Q: The target is a bacteriocin immunity protein from Enterobacteriaceae, and the binder is a nanobody, with residues numbered sequentially along each chain.

Target sequence: MSNPNQLVKIIADFAIFLEFNDEDTLNPDAAVEMMESIAADLDLLSNDEKVNLIKSFDDISKMYSGEEADFVKDLPDTFGLR

Starting nanobody: QVQLQESGGGLVQAGGSLRLSCAASERNSLIKYSGWFRQGPGKEREFAAAIKWNGGSTYYADSVKGRFTISRDNDKNTVYLQMNSLKPDDTAVYYCAALVMRSYYPVDDPDYYYYWGQGTQVTVSS

Here is the predicted structure of the unmutated complex.
Amino acid sequence: MSNPNQLVKIIADFAIFLEFNDEDTLNPDAAVEMMESIAADLDLLSNDEKVNLIKSFDDISKMYSGEEADFVKDLPDTFGLR
Amino acid sequence: QVQLQESGGGLVQAGGSLRLSCAASERNSLIKYSGWFRQGPGKEREFAAAIKWNGGSTYYADSVKGRFTISRDNDKNTVYLQMNSLKPDDTAVYYCAALVMRSYYPVDDPDYYYYWGQGTQVTVSS
Repeated sequence: MSNPNQLVKIIADFAIFLEFNDEDTLNPDAAVEMMESIAADLDLLSNDEKVNLIKSFDDISKMYSGEEADFVKDLPDTFGLR
Repeated sequence: QVQLQESGGGLVQAGGSLRLSCAASERNSLIKYSGWFRQGPGKEREFAAAIKWNGGSTYYADSVKGRFTISRDNDKNTVYLQMNSLKPDDTAVYYCAALVMRSYYPVDDPDYYYYWGQGTQVTVSS
């Protein structure tokens, strides 16, 4: 996996943590606040950077299975990149 | 930081119709469902309807099925509740709400909705 895709995988893994952990592990309001902060930071990217990031999420989604793969494939929409 | 604002409430005779609107102050791609809850006099807040932003699936409480229709306009960041065949028992404050992130959350449980409007009064006279 290329170095940029490794960084994108780190983002995806944290997003999975925020999405799929219940309130015994993770405060739900804190999870929303963190996801909104990630989306806001990614919105600052240039259009070229957003296009590359969208491709990277699609590429790395193949490393996951089941609902996690579906969630990672949807991250560009979830983060408002397209 | 999304603000939800309801409109369209008011007084209507039984059998009448009202259309509620819920405008969001900005697009938030993390919102998975928008919904309407209502609280009648002396009652707990209860689920009325919800719509999934992705795919547009709709969900209704049994008490409103066939009479209420939820819809959305993505370009206006607005959700609508068309209420037909209104009954005095529909009298309530109607709240718009947004469920953020977690698609596995129960759509009919108000405890899982993150953003809430201030409410709009609907009064149905006999």

What is the site like?

A: It is mostly helical, with acidic residues such as Glu19, Glu36 and Asp74 alongside nonpolar ones such as Val32 and Met35. The nanobody meets it through its CDR1 and CDR3 loops. All structures and binding outcomes here are computed predictions, not measurements.

Q: The first variant combines Leu30Asp in CDR1 with Tyr105Thr and Tyr114Val in CDR3. On the target, Leu30 rests against Met35, Glu36 and Thr78, Tyr105 grazes Pro28, and Tyr114 lies on Asp29 and Val32. What happens?

A: Computed binding goes down from the starting design, and no reliable pose emerges. Aspartate beside the target's Met35 and Glu36 may be a poor chemical match, but the three effects cannot be separated.

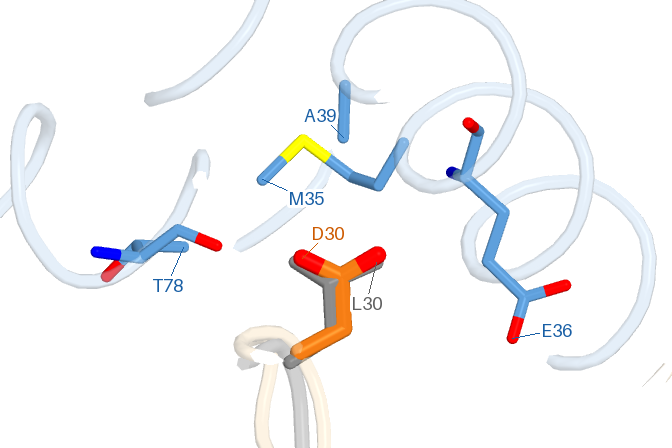
Leu30Asp, overlaid on the earlier pose near Met35, Glu36 and Thr78, with the old side chain gray, the new one orange and target residues blue. In every panel, a dashed line is a polar contact in that particular model; the text follows the consensus of the predictions, so the two can differ.

Q: What about Tyr104Phe, Tyr114Asp and Tyr115His, all in CDR3? Tyr104 touches the target's Glu19 and Phe20 and hydrogen-bonds to the Glu19 backbone. Tyr114 covers the target's Asp29 and Val32, and Tyr115 hydrogen-bonds to its Glu36.

A: This set also sends computed binding down, leaving the placement uncertain. Losing the tyrosine hydroxyls could matter, as could putting an acid beside the target's Asp29.

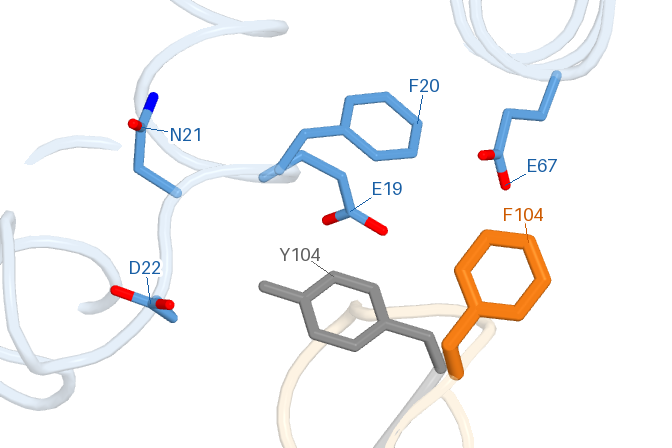
Tyr104Phe, overlaid on the earlier pose near target Glu19, Phe20 and Asn21.

Q: And Tyr114Phe alone, changing the ring that lies on the target's Asp29 and Val32?

A: Computed binding goes down, with no dependable pose. Only the hydroxyl is removed, which suggests that a polar tip on this ring matters beside the target's aspartate.

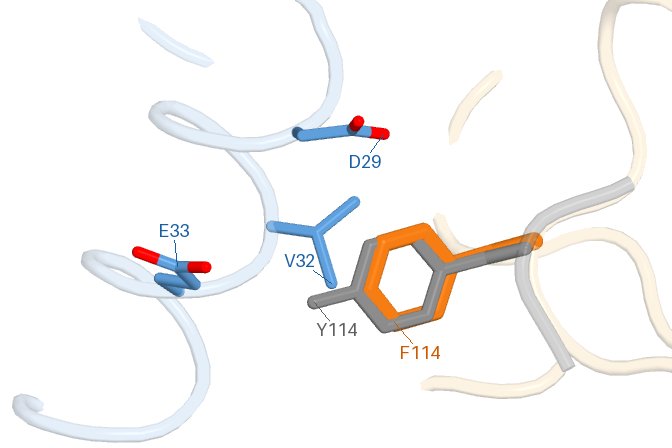
Tyr114Phe beside target Asp29, Val32 and Glu33.

Q: In CDR2, Asn54 only brushes the target's Asp74. What does Asn54Lys do?

A: Computed binding goes up, and this variant becomes the running best. Lys54 lies against the target's Asp74 and forms salt bridges with it and with Asp77. A long, positive side chain probably reaches acids that the short, neutral asparagine could hardly use.

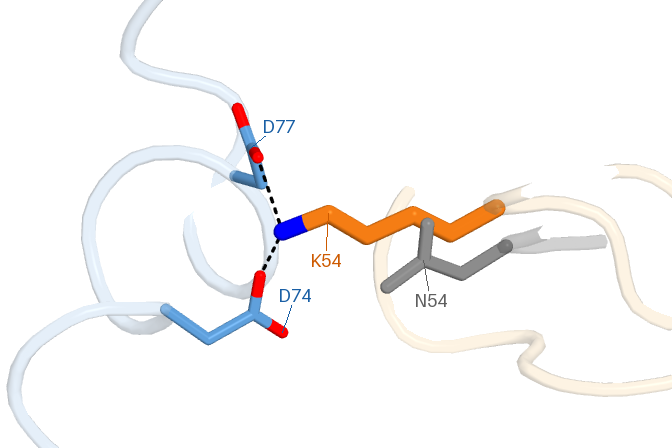
Asn54Lys beside target Asp74 and Asp77.

Q: With Lys54 carried forward, how does Asn28Ser fare? Asn28, in CDR1, hydrogen-bonds to the target's Glu36.

A: Computed binding goes down sharply against the running best, and the nanobody has no clear position. Serine can also donate a hydrogen bond, but it is shorter and may not reach with the loops arranged as they are.

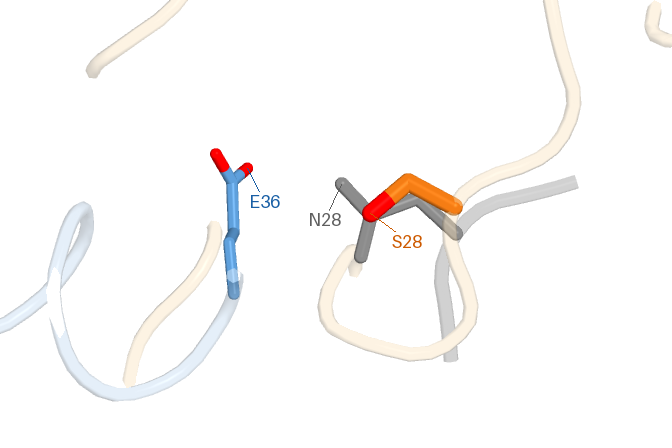
Asn28Ser beside target Glu36.

Q: Leu30Ile changes the residue nestled against the target's Met35, Glu36 and Thr78. What is the result?

A: Computed binding goes a long way down, without a trustworthy pose. Isoleucine is similarly hydrophobic but branches closer to the backbone, a shape that may fit poorly in this arrangement of the interface.

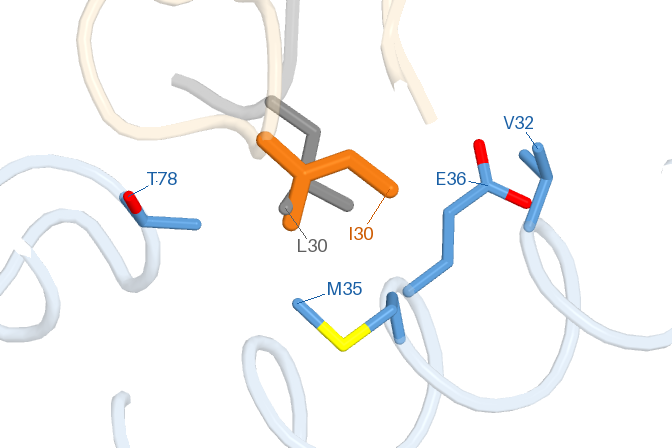
Leu30Ile among target Val32, Met35, Glu36 and Thr78.

Q: Leu99 in CDR3 makes no lasting contact with the target. What comes of Leu99Gly?

A: Down goes computed binding, and the pose is unresolved. Contacts do not explain this, though glycine may loosen the loop or remove its internal support.

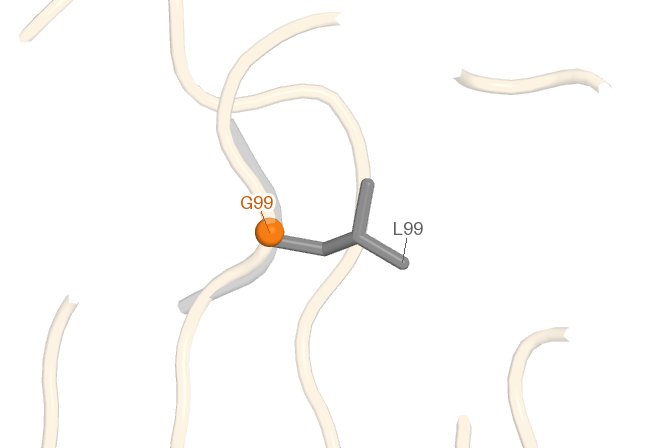
Leu99Gly, with no target residue close enough to be drawn.

Q: Take Asn28Arg, Arg102Glu and Tyr104Glu together. Asn28 bonds to the target's Glu36, and Tyr104 meets its Glu19 and Phe20. Arg102, in CDR3, leans on the target's Glu19 and hydrogen-bonds to the backbone of Leu18, Glu19 and Asn21.

A: Computed binding goes down steeply, and no convincing complex forms. The new glutamates would bring negative charge near the target's Glu19, and glutamate cannot donate hydrogen bonds as arginine does. Arg28 may contribute too.

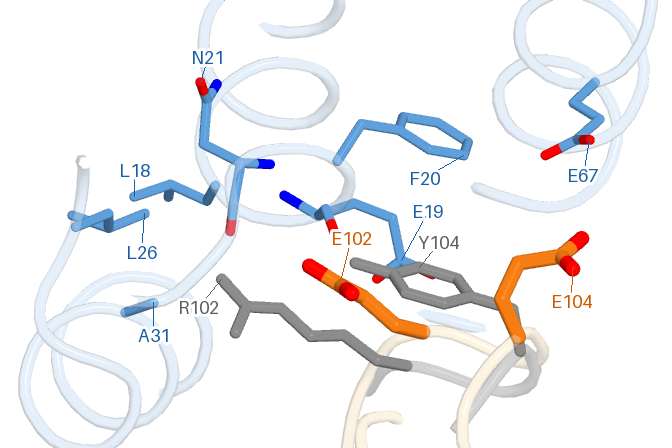
Arg102Glu and Tyr104Glu, overlaid on the earlier pose near target Leu18, Glu19, Phe20 and Asn21.

Q: What of Asn28Thr, Leu30Glu and Tyr115Ile? All three original residues touch the target's Glu36, Asn28 and Tyr115 through hydrogen bonds, and Leu30 also meets its Met35 and Thr78.

A: They take computed binding far down, with the placement in doubt. Isoleucine cannot replace the tyrosine's hydrogen bond, and Glu30 might repel the target's Glu36, though neither change is isolated.

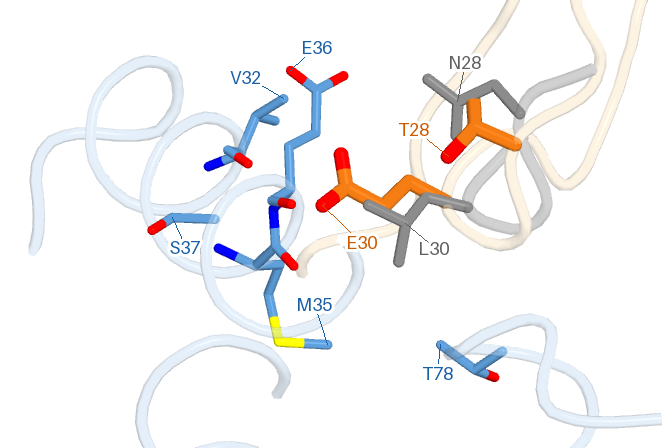
Leu30Glu and Asn28Thr, overlaid on the earlier pose near target Met35, Glu36 and Thr78.

Q: Arg102Lys replaces the arginine that bonds to the target's backbone at Leu18, Glu19 and Asn21. How does it compare?

A: Computed binding holds about level, and the running best keeps its arginine. Lys102 still lies against the target's Glu19 and bonds to the Asn21 backbone, but loses the other backbone bonds. Length and positive charge may matter more here than the exact hydrogen bond pattern.

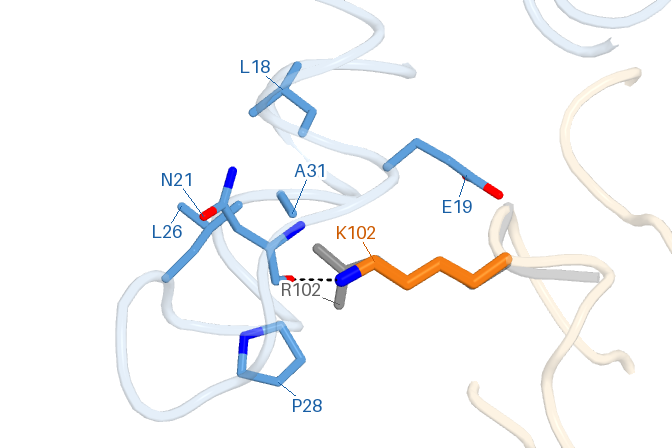
Arg102Lys near target Leu18, Glu19 and Asn21.

Q: Consider Leu30Gln, Lys54Tyr and Arg102Asn. Leu30 sits on the target's Met35, Glu36 and Thr78, Lys54 pairs with its Asp74 and Asp77, and Arg102 holds the backbone around its Glu19.

A: Computed binding goes down by a wide margin, and no pose can be trusted. The variant gives up two positive charges facing an acidic surface and makes a hydrophobic contact polar. Any of these could be responsible.

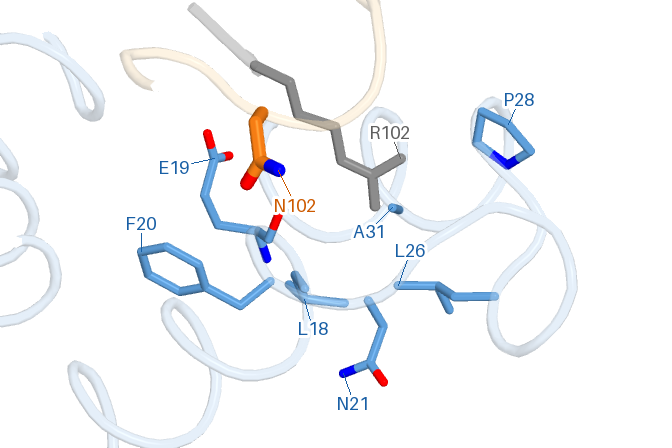
Arg102Asn near target Leu18, Glu19, Phe20 and Asn21.

Q: How about Tyr104Asp by itself, replacing the ring that touches the target's Glu19 and Phe20?

A: With it, computed binding goes down and the docking is uncertain. Negative charge near the target's Glu19 is a plausible cause, which would also fit the earlier variant containing Glu104.

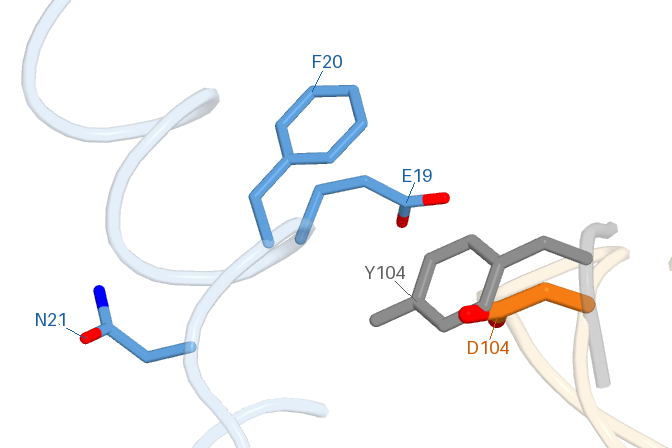
Tyr104Asp beside target Glu19, Phe20 and Asn21.

Q: Another variant joins Leu30Ile, Arg102Ser and Tyr114Arg. The original residues contact the target around Met35, Glu19 and Val32, respectively. What is predicted?

A: Computed binding goes down heavily, with no settled pose. Leu30Ile alone already has a large effect in this background, so little can be assigned to the others. Serine does lack the reach and charge shared by arginine and lysine at position 102.

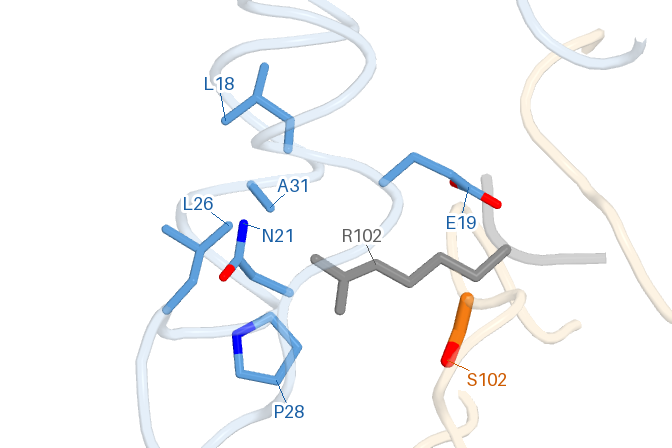
Arg102Ser near target Leu18, Glu19 and Asn21.

Q: What about Asn28Ser, Leu30Ile and Tyr104Ser together? Asn28 bonds to the target's Glu36, Leu30 fits against its Met35, Glu36 and Thr78, and Tyr104 meets its Glu19 and Phe20.

A: Computed binding goes up, and all three enter the running best. The pose shifts. Ser28 hydrogen-bonds to the target's Glu36, while Ile30 keeps the leucine's contacts and adds a backbone-to-backbone hydrogen bond with the target's Thr78. Ser104 makes no sustained contact.

Elsewhere, the binder's Lys32 settles against the target's Thr78, and Lys54 moves onto Asp77, losing its salt bridge to Asp74. The binder's Met101 trades the target's Leu18 for Glu19, and Val100 leaves the target's Val32.

Ser28 and Ile30 each lower computed binding sharply alone, so their effects depend on context. Perhaps a small, neutral residue at 104 permits a pose that suits them, but no variant isolates Tyr104Ser.

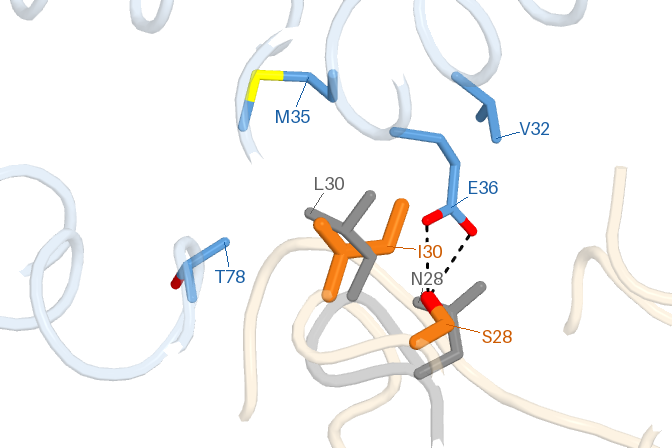
Leu30Ile and Asn28Ser near target Val32, Met35, Glu36 and Thr78.

Q: In this pose, the binder's Tyr105 lies against the target's Glu19 and hydrogen-bonds to it. What does Tyr105His do?

A: Computed binding goes down a great deal. His105 has no steady hold on the target, and the binder's Arg102 loses its salt bridges with the target's Glu19 and Glu67 and its contact with Phe20. Lys54 regains the target's Asp74, and Met101 picks up its Ala31 and Val32, evidently without compensating. The longer tyrosine probably anchors this part of CDR3, helping to position Arg102.

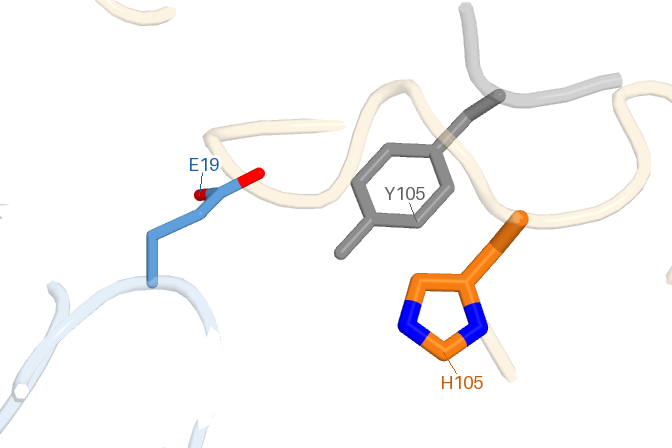
Tyr105His beside target Glu19.

Q: Trp53 in CDR2 has no persistent contact with the target. How does Trp53Glu fare?

A: Computed binding goes up, making this the running best. Glu53 has no persistent contact either, so the contacts offer no explanation. An indirect effect on the loop carrying Lys54 is possible.

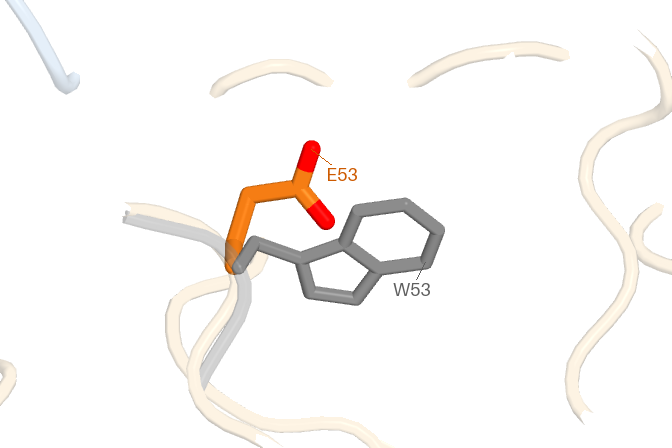
Trp53Glu, with no target residue near enough to be drawn.

Q: Which design is best overall?

A: It is this one, carrying Asn28Ser, Leu30Ile, Trp53Glu, Asn54Lys and Tyr104Ser. Its computed binding is far above that of the start, although the predicted interface is only moderately confident.

Final sequence: QVQLQESGGGLVQAGGSLRLSCAASERSSIIKYSGWFRQGPGKEREFAAAIKEKGGSTYYADSVKGRFTISRDNDKNTVYLQMNSLKPDDTAVYYCAALVMRSSYPVDDPDYYYYWGQGTQVTVSS

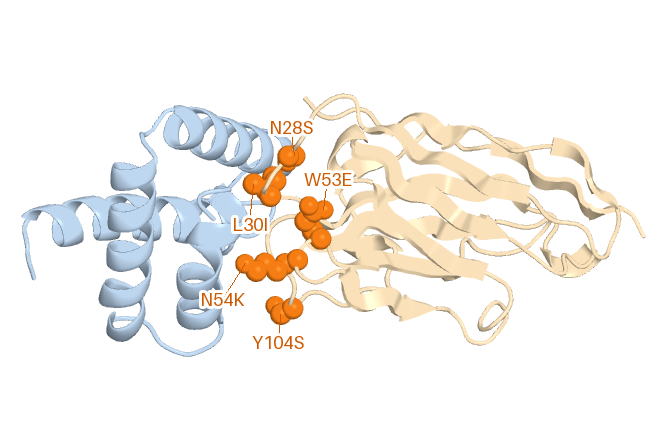
The whole final complex, with the target pale blue, the binder pale orange and side chains that differ from the start as orange spheres.

Q: What does this target want from a binder?

A: The predictions favor long, positive side chains facing its acids: Arg102 at the target's Glu19 and Glu67, and Lys54 at its Asp77, despite the like charge of its nearby Arg82. Lysine does about as well at 102 in the earlier pose. They also favor tyrosine at 105, bonding to the target's Glu19, and at 114, bonding to its Asp29 and covering Val32.

Around the target's Met35 and Glu36, the favored arrangement has a hydrophobic residue at binder position 30 and hydrogen bond donors at 28 and 115, with Ser28 and Ile30 succeeding only in combination with Ser104. The binder's Ser29, Lys32 and Met101 also carry the interface, meeting the target's Thr78, Asp74 and Met35 respectively, though none is varied.

The predictions disfavor shortening Tyr105 to histidine, removing the hydroxyl of Tyr114, placing glycine at 99, and adding acids that face the target's own, most clearly at 104. That caution about charge is local, since glutamate is favored at 53, where it has no steady contact with the target.